Mutations in an antibody Fv modelled against a DUF739 family protein

The starting design was an antibody Fv that met its target, a DUF739 family protein, with loops from both variable domains. All structures and binding outcomes described here are computational predictions, not measurements.

Target sequence: MSFDYSKLLGRIIEKYGSQQEFAKAMSLSEKILSEKLNSKAYWKQKDIDKAVELLDIDREKIGIYFFNKKVQKV

Starting design: VH: QVQLQQSGAEVKKPGESLKISCKGSGYSFTDYWIGWVRQMPGKGLEWMGIIRFVNSFTRYSPSFQGQVTISADKSISTAYMQWSSLKASDTAMYYCARGEKMEETEGKEKMSNVYGIWGQGTMVTVSS VL: DIQMTQSPSTLSASVGDRVTITCRASQSIQRVLAWYQQKPGKAPKLLIYQASSLASGVPSRFSGSESGTEFTLTISSLQPDDFATYYCQQYLNFPKTFGQGTKLEIK

Structure prediction before any mutation:
């Protein structure tokens, strides 16, 4: 199952200037954060909670940042 | 209207110092990033560095680290670039740019690092 | 640092032509790519952000697409106002590198 993280990436760049700076704030390696953003690694519930707090995302909006499903193609 | 007004053209000699400015107007939100871009005559765009107004967080391109100083005075919405000792190779056009607002589902405006608003440029000429 | 390689360096075309300009990133940039237009003596103008999103006020004849680390700017029917130099920029990580530019000239 793949999710579209384009809105989350936009928020990351807006608030932290770069993916690298956000990885530091998350206490994640750049590689692990990149894998999560490319659906190659899972987001743990605690990681979502920390990201939402750091990015000042309303909890009502978690769905549009983390659970925006990609359209499946053949 | 949102504008970035840069200071006027400069003609300098090698070894002189210089401070150029980029003043923002037409917006009330102060949490913006200002980027600086160099363009040498007949050449492409080069990203030099960036500053976040609210806390003066800065990052430089490795090519410019230690070569220039980027700073800001948020009380007058102005970003600066400063050389302590100019070289002939510093001859270029210098642009400042601000992130354009990101559209969100609920229509709230957000700052981004994509440069949608640019100053008019400051031409710096360094020659003997 | 992420390098951005643009091609071609110069492109000659006629009004009405379909034009494509390509930019390749040296590593994954997760579609965090912008396209700019610059005319002589003027500041750059943002055309596209996040690889395919049109900036406000940009004509719909401009579009962006990607495959892996290769990004394409397309002008579907070239207009006289479109003769300019085009730059891509990755803005995922610092330094936010530009491609070297593509000059689009009238044939």
């Amino acid at each position: 199952m793949s999710f579209d993280y384009s809105k989350l990436l936009g928020r990351i760049i807006e608030k932290y200037g770069s993916q690298q700076e956000f990885a530091k704030a998350m206490s994640l390696s750049e590689k692990i954060l990149s894998e999560k953003l490319n659906s190659k690694a899972y987001w743990k519930q605690k990681d979502i909670d920390k990201a939402v707090e750091l990015l000042d995302i309303d909890r009502e909006k978690i769905g549009i940042y983390f659970f925006n499903k990609k359209v499946q193609k053949v | 209207q949102v504008q970035l007004q840069q200071s006027g053209a400069e003609v300098k000699k090698p070894g002189e110092s210089l401070k150029i400015s980029c003043k923002g107007s037409g917006y009330s939100f102060t949490d913006y990033w200002i980027g600086w871009v160099r363009q040498m005559p007949g050449k492409g765009l080069e990203w030099m560095g960036i500053i976040r107004f609210v806390n003066s967080f800065t990052r430089y391109s490795p090519s410019f680290q230690g070569q220039v100083t980027i700073s800001a005075d948020k009380s007058i919405s102005t970003a600066y670039m400063q050389w302590s000792s100019l070289k002939a190779s510093d001859t270029a056009m210098y642009y400042c740019a601000r992130g354009e607002k990101m559209e969100e589902t609920e229509g709230k405006e957000k700052m981004s690092n994509v440069y949608g608003i640019w100053g008019q440029g400051t031409m710096v000429t360094v020659s003997s | 640092d992420i390098q951005m390689t643009q091609s071609p360096s110069t492109l000659s075309a006629s009004v009405g032509d379909r034009v494509t300009i390509t930019c390749r990133a040296s590593q994954s940039i997760q579609r965090v790519l912008a396209w700019y237009q610059q005319k002589p003596g003027k500041a750059p103008k943002l055309l596209i952000y996040q690889a395919s999103s049109l900036a406000s006020g940009v004509p719909s004849r401009f579009s962006g697409s990607e495959s892996g680390t290769e990004f394409t700017l397309t002008i579907s029917s070239l207009q006289p106002d479109d003769f300019a130099t085009y730059y891509c920029q990755q803005y995922l990580n610092f330094p936010k590198t530009f491609g070297q530019g593509t000059k689009l000239e009238i044939k």

Numbering is sequential along each chain; binder residues are labelled VH or VL, and unlabelled residues belong to the target. The Fv sat over the target's Gly17–Ser18 loop and its flanking helices. VH Trp33 lay against Tyr16 and Gly17 and hydrogen-bonded to the Glu14 backbone, while VH Arg59 formed a salt bridge with Glu21. VL Phe94 covered the loop, and VL Leu92, VL Asn93 and VL Lys96 bonded to the backbone in and just after it. Each variant was compared with the parent, the best design up to that point.

The first variant, VH Phe57→Tyr with VL Asn93→Asp, was strongly disfavored by the calculation. In the parent, VH Phe57 rested against Glu21 and VL Asn93 bonded to the backbone of Gln19 and Gln20. The variant could not be placed reliably on the target. Aspartate lacks the amide's hydrogen-bond donor, a possible cause, although the added tyrosine hydroxyl could also have contributed.

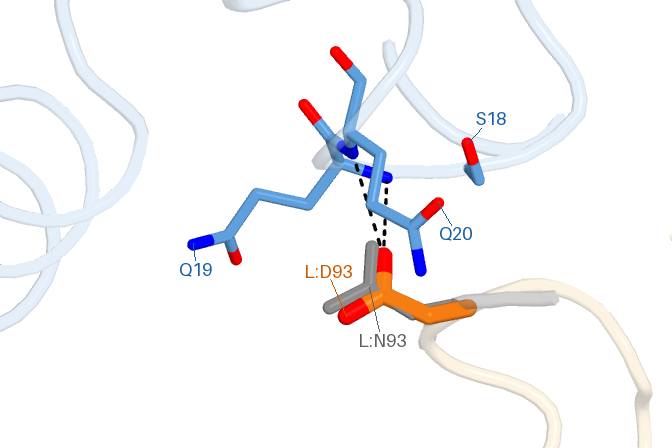
VL Asn93→Asp near Ser18, Gln19 and Gln20, with the old side chain gray, the new one orange and the target's residues blue. Only one of the repeated predictions is pictured each time, with dashes for its possible hydrogen bonds; the text follows the consensus of the predictions, so the two can differ.

VH Trp33→Met with VH Phe57→Leu gave a large predicted loss. The original rings had covered Tyr16, Gly17 and Glu21, and without them no dependable binding mode emerged. Aliphatic side chains may have been poor substitutes for these flat surfaces, and methionine cannot supply the indole's hydrogen bond to the Glu14 backbone.

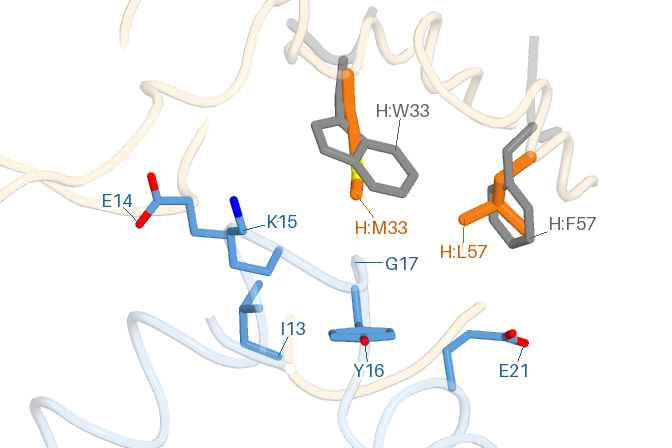
VH Trp33→Met and VH Phe57→Leu beside the target's Ile13 to Gly17 and Glu21.

Combining VL Arg31→Tyr with VL Leu92→Val was expected to hurt. VL Arg31 had no persistent partner, and the tyrosine only grazed Lys70. The valine kept leucine's main-chain hydrogen bond and packing with Gln19, so the contacts offered no clear explanation.

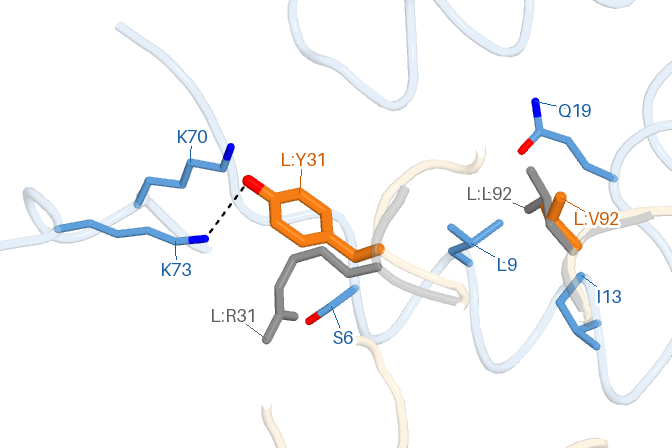
VL Leu92→Val and VL Arg31→Tyr with target residues including Leu9, Gln19 and Lys70.

With VH Ser112→His and VL Leu92→Ser, the modelled interaction got weaker. Neither residue at VH 112 engaged the target consistently. VL Ser92 kept the main-chain bond to Gln19 but traded nonpolar packing for another hydrogen bond. VL Asn93 lost its bonds to the target backbone and VL Gln30 its bond to Asn38, suggesting a disturbed polar network.

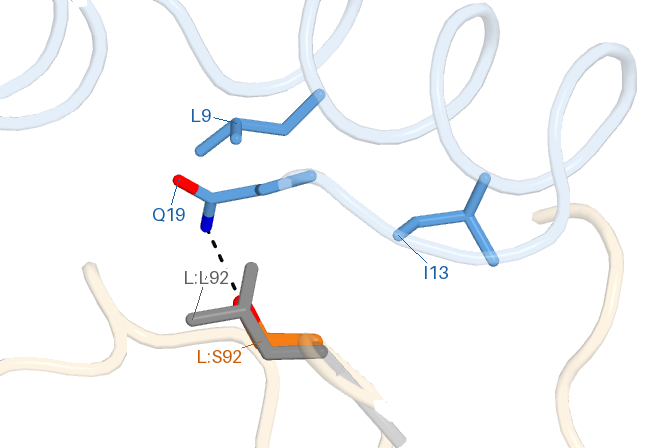
VL Leu92→Ser beside Leu9, Ile13 and Gln19.

VH Met102→Glu together with VL Phe94→Leu was predicted to be very damaging. VH 102 made no lasting contact in either form. The leucine still met Ser18 and gained a backbone bond to Gln20, but no longer covered Gly17, and the bonds from VL Lys96 to Gly17 and VL Gln50 to Ser6 disappeared. The loop may have needed the broader ring.

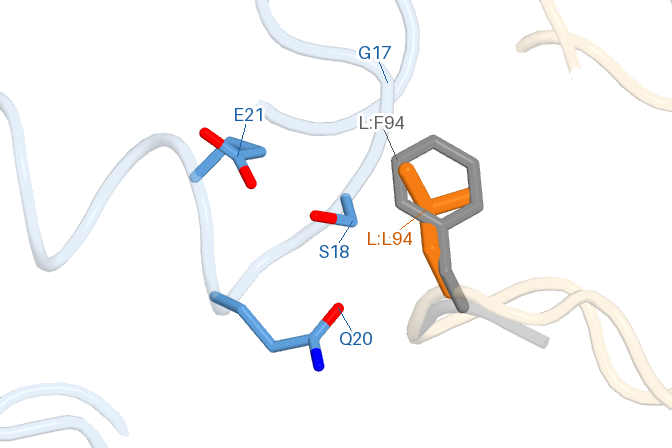
VL Phe94→Leu beside Gly17, Ser18, Gln20 and Glu21.

The calculation disfavored VH Arg52→Trp paired with VH Glu104→Gln. The arginine had bonded to the Lys15 backbone despite the nearby like charge, whereas tryptophan found no stable partner. VH 104 went from brushing Lys61 to hydrogen-bonding with Tyr65. That gain, and the removal of a possible repulsion, apparently did not offset the lost backbone bond.

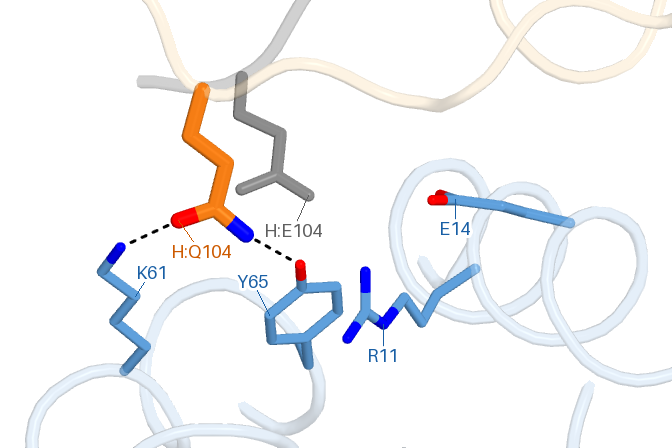
VH Glu104→Gln with Arg11, Glu14, Lys61 and Tyr65.

VH Ser112→Arg with VL Gln50→Leu produced a predicted loss. The arginine, like the serine, held no regular contact. VL Gln50 had bonded to the Ser6 backbone, which a leucine side chain cannot do, and its replacement only skimmed that residue. The missing bond was a plausible cause.

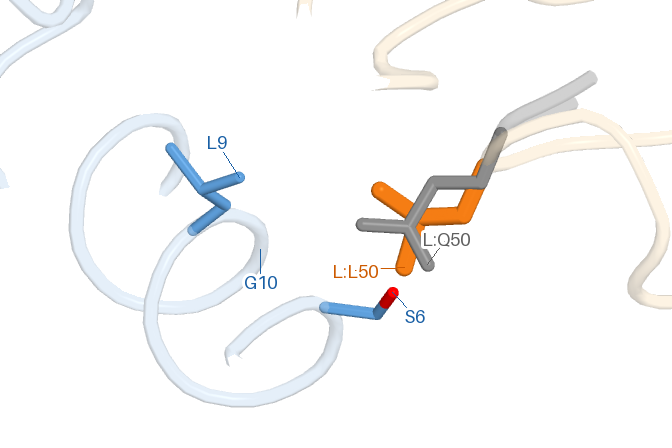
VL Gln50→Leu beside Ser6, Leu9 and Gly10.

VH Asn113→Asp and VL Leu92→Met were together expected to hurt severely. The parent residues lay against Ile13 and Gln19, respectively, but the variant's position on the target was uncertain. A carboxylate beside hydrophobic Ile13 and acidic Glu14 could have been costly, though the effect of the methionine could not be separated.

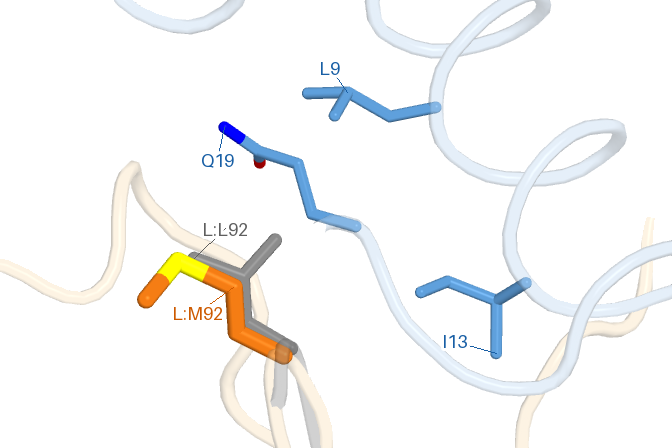
VL Leu92→Met beside Leu9, Ile13 and Gln19.

VH Glu106→Lys alone was predicted to be tolerated, with essentially no change, and was not carried forward. Neither side chain held on to the target, which probably explains why reversing the charge mattered so little. A new bond from VH Asn113 to the Glu14 backbone brought no evident benefit.

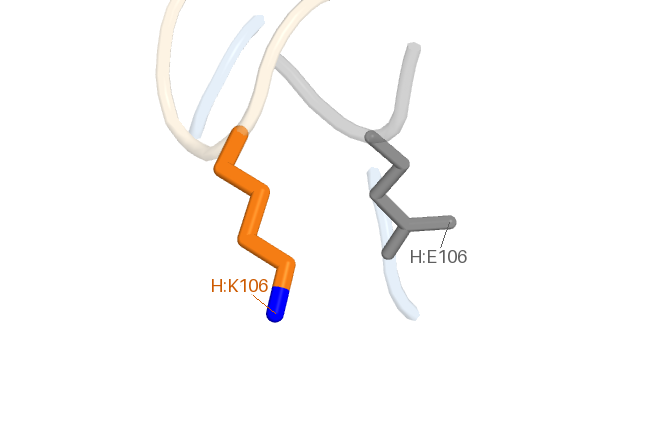
VH Glu106→Lys, with the old binder laid onto the new pose and no target residue close enough to draw.

The single mutation VL Phe94→Ile weakened the modelled interaction. Like leucine earlier, isoleucine kept Ser18 and bonded through its backbone to Gln20 but left Gly17 uncovered. VL Asn93 also lost its bond to the Gln19 backbone. Hydrophobicity alone thus seemed insufficient, perhaps because a flat ring fits better over the backbone that glycine leaves exposed.

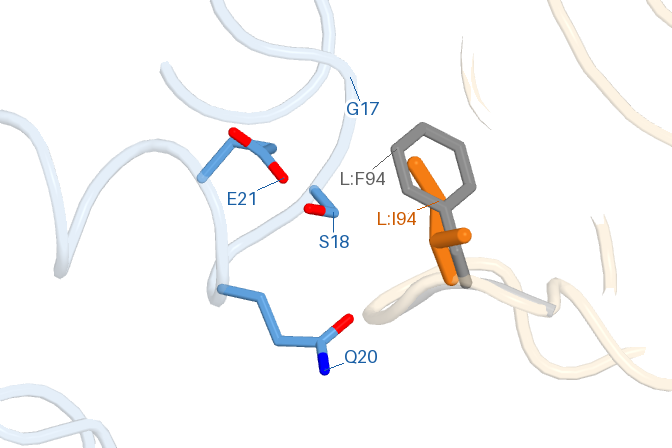
VL Phe94→Ile beside Gly17, Ser18, Gln20 and Glu21.

VH Met102→Lys with VL Gln30→Asn was favored by the calculation, and this variant became the parent. The shorter VL amide preserved the hydrogen bonds to Gln19 and Asn38 and added packing against Leu9. VH 102 still had no firm contact. A closer fit at VL 30 was the more visible explanation, but neither mutation was tested alone.

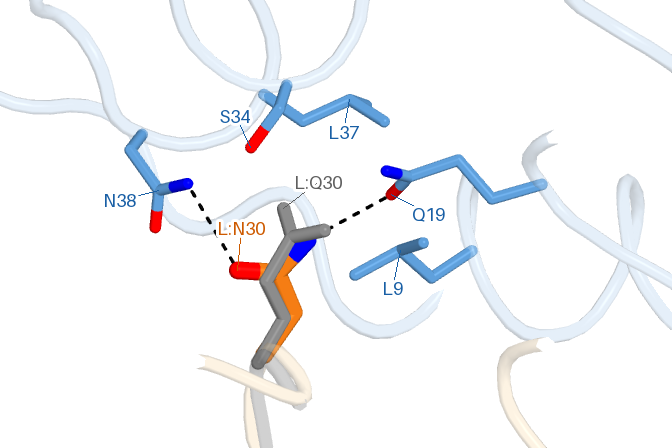
VL Gln30→Asn among Leu9, Gln19, Ser34, Leu37 and Asn38.

VH Ser112→Gly gave a predicted gain and was added to the parent. Serine had made no sustained contact, while glycine lightly touched Gly10, Ile13 and Glu14, and VH Lys110 came to rest against Lys7. Removing the side chain may have let the third VH loop settle closer to this helix or adopt a more suitable backbone shape.

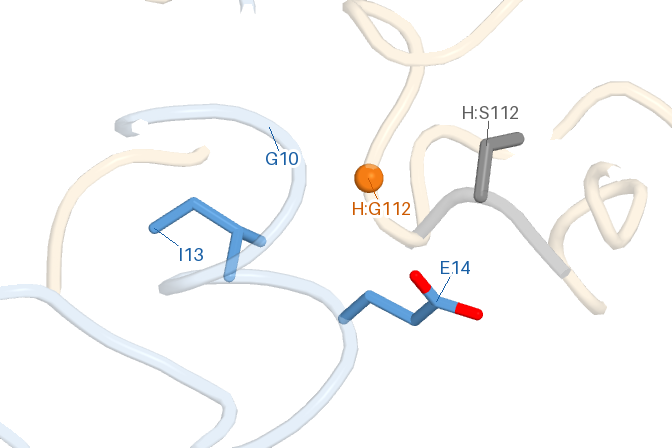
VH Ser112→Gly near Gly10, Ile13 and Glu14, with the old binder laid onto the new pose.

VH Glu109→Trp with VL Leu92→Trp was strongly disfavored by the calculation. VH 109 switched from Lys7 to Glu14, and VL Trp92 reached Leu9 and Leu37 while keeping its Gln19 contacts. However, VL Asn30 lost the parent's bonds to Gln19 and Ser34, and VL Asn93 lost its bond to the Gln19 backbone. The extra bulk may have displaced these polar neighbors.

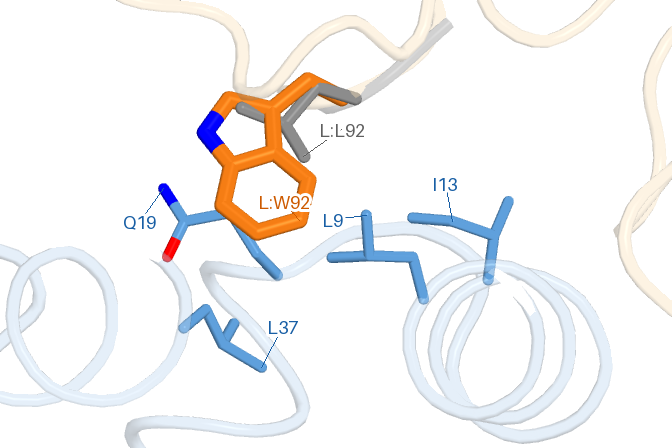
VL Leu92→Trp among Leu9, Ile13, Gln19 and Leu37.

For VH Gly112→Arg with VL Gln50→Glu, the modelled interaction got much weaker. The arginine formed a salt bridge with Glu14, but VH Lys110 came away from Ser6 and Lys7. VL Glu50, lacking an amide donor, lost the bond to the Ser6 backbone. Either change could have loosened the hold on this helix, despite the new ion pair.

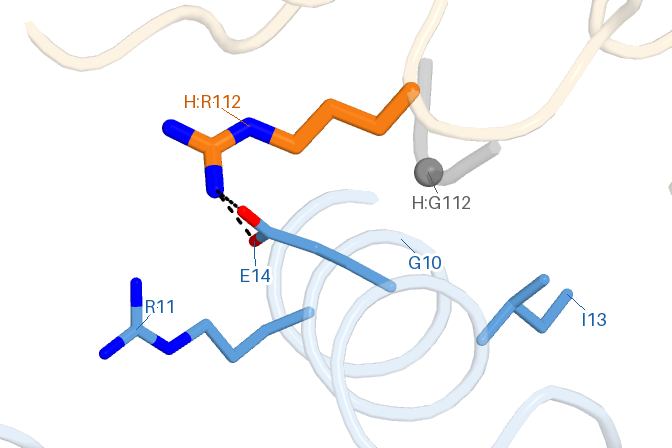
VH Gly112→Arg beside Gly10, Arg11, Ile13 and Glu14.

VL Val32→Lys on its own was predicted to be highly damaging. Valine had sat against Leu9, and lysine extended to Ile13 as well, but the bonds from VL Gln50 to Ser6 and VL Asn30 to Ser34 were lost. A long, charged side chain was probably ill suited to this hydrophobic patch.

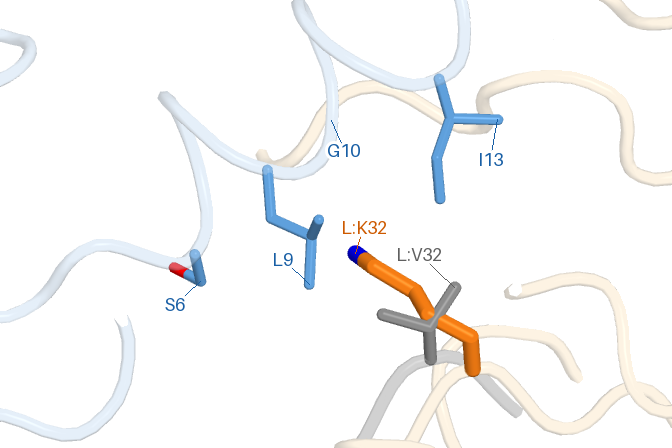
VL Val32→Lys beside Ser6, Leu9, Gly10 and Ile13.

VL Phe94→Gly resulted in a large predicted loss. In this parent the ring spanned Gly17, Ser18 and Glu21, whereas glycine made only glancing contact with Gln20. VL Asn30 also lost its bond to Ser34. Together with the leucine and isoleucine variants, this suggested that the ring anchored the Fv over the loop.

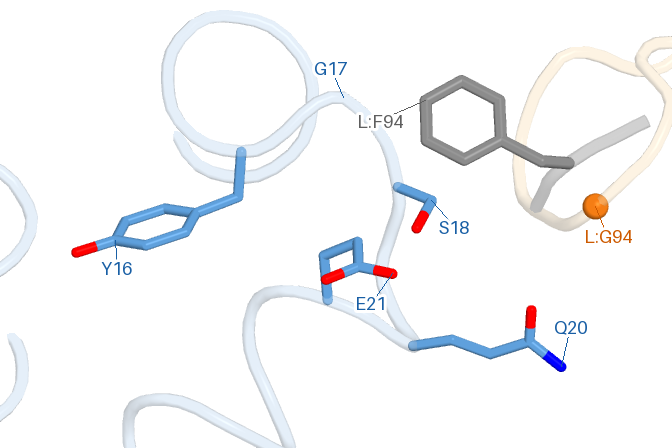
VL Phe94→Gly with Tyr16, Gly17, Ser18, Gln20 and Glu21.

The best design overall carried VH Met102→Lys, VH Ser112→Gly and VL Gln30→Asn. It was strongly favored over the start by the calculation, and its interface was modelled with confidence.

Final design: VH: QVQLQQSGAEVKKPGESLKISCKGSGYSFTDYWIGWVRQMPGKGLEWMGIIRFVNSFTRYSPSFQGQVTISADKSISTAYMQWSSLKASDTAMYYCARGEKKEETEGKEKMGNVYGIWGQGTMVTVSS VL: DIQMTQSPSTLSASVGDRVTITCRASQSINRVLAWYQQKPGKAPKLLIYQASSLASGVPSRFSGSESGTEFTLTISSLQPDDFATYYCQQYLNFPKTFGQGTKLEIK

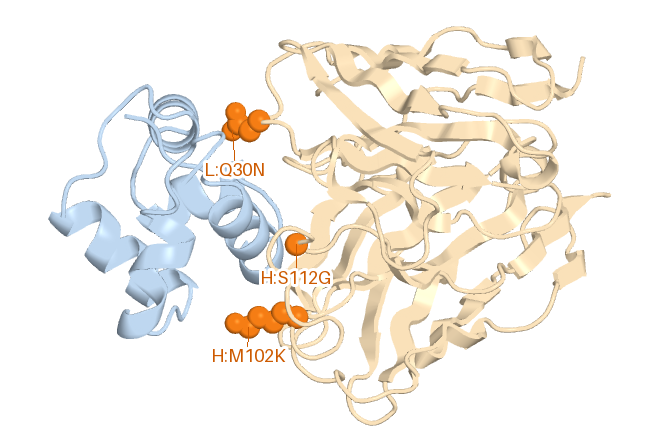
The whole final complex, with the target pale blue, the binder pale orange and side chains that differ from the start as orange spheres.

The predictions favored aromatic cover of the region around the Gly17–Ser18 loop, most clearly by VL Phe94 and probably by VH Trp33 and VH Phe57. They favored a compact nonpolar residue at VL 32 against Leu9, and glycine at VH 112 beside Gly10, Ile13 and Glu14. Paired mutations, which were less conclusive, pointed to leucine at VL 92, asparagine at VH 113, a short amide at VL 30 facing Gln19, Ser34 and Asn38, and hydrogen-bond donors for the target backbone at VH 52, VL 50 and VL 93. The final model also held salt bridges from VH Asp31 to Lys15, VH Arg59 to Glu21 and VH Lys101 to Glu14, though these binder positions were never varied. The calculations argued against removing the ring over Gly17 or placing charge against Leu9 and Ile13 and, more tentatively, against turning interface amides into acids or adding bulk at the expense of existing hydrogen bonds.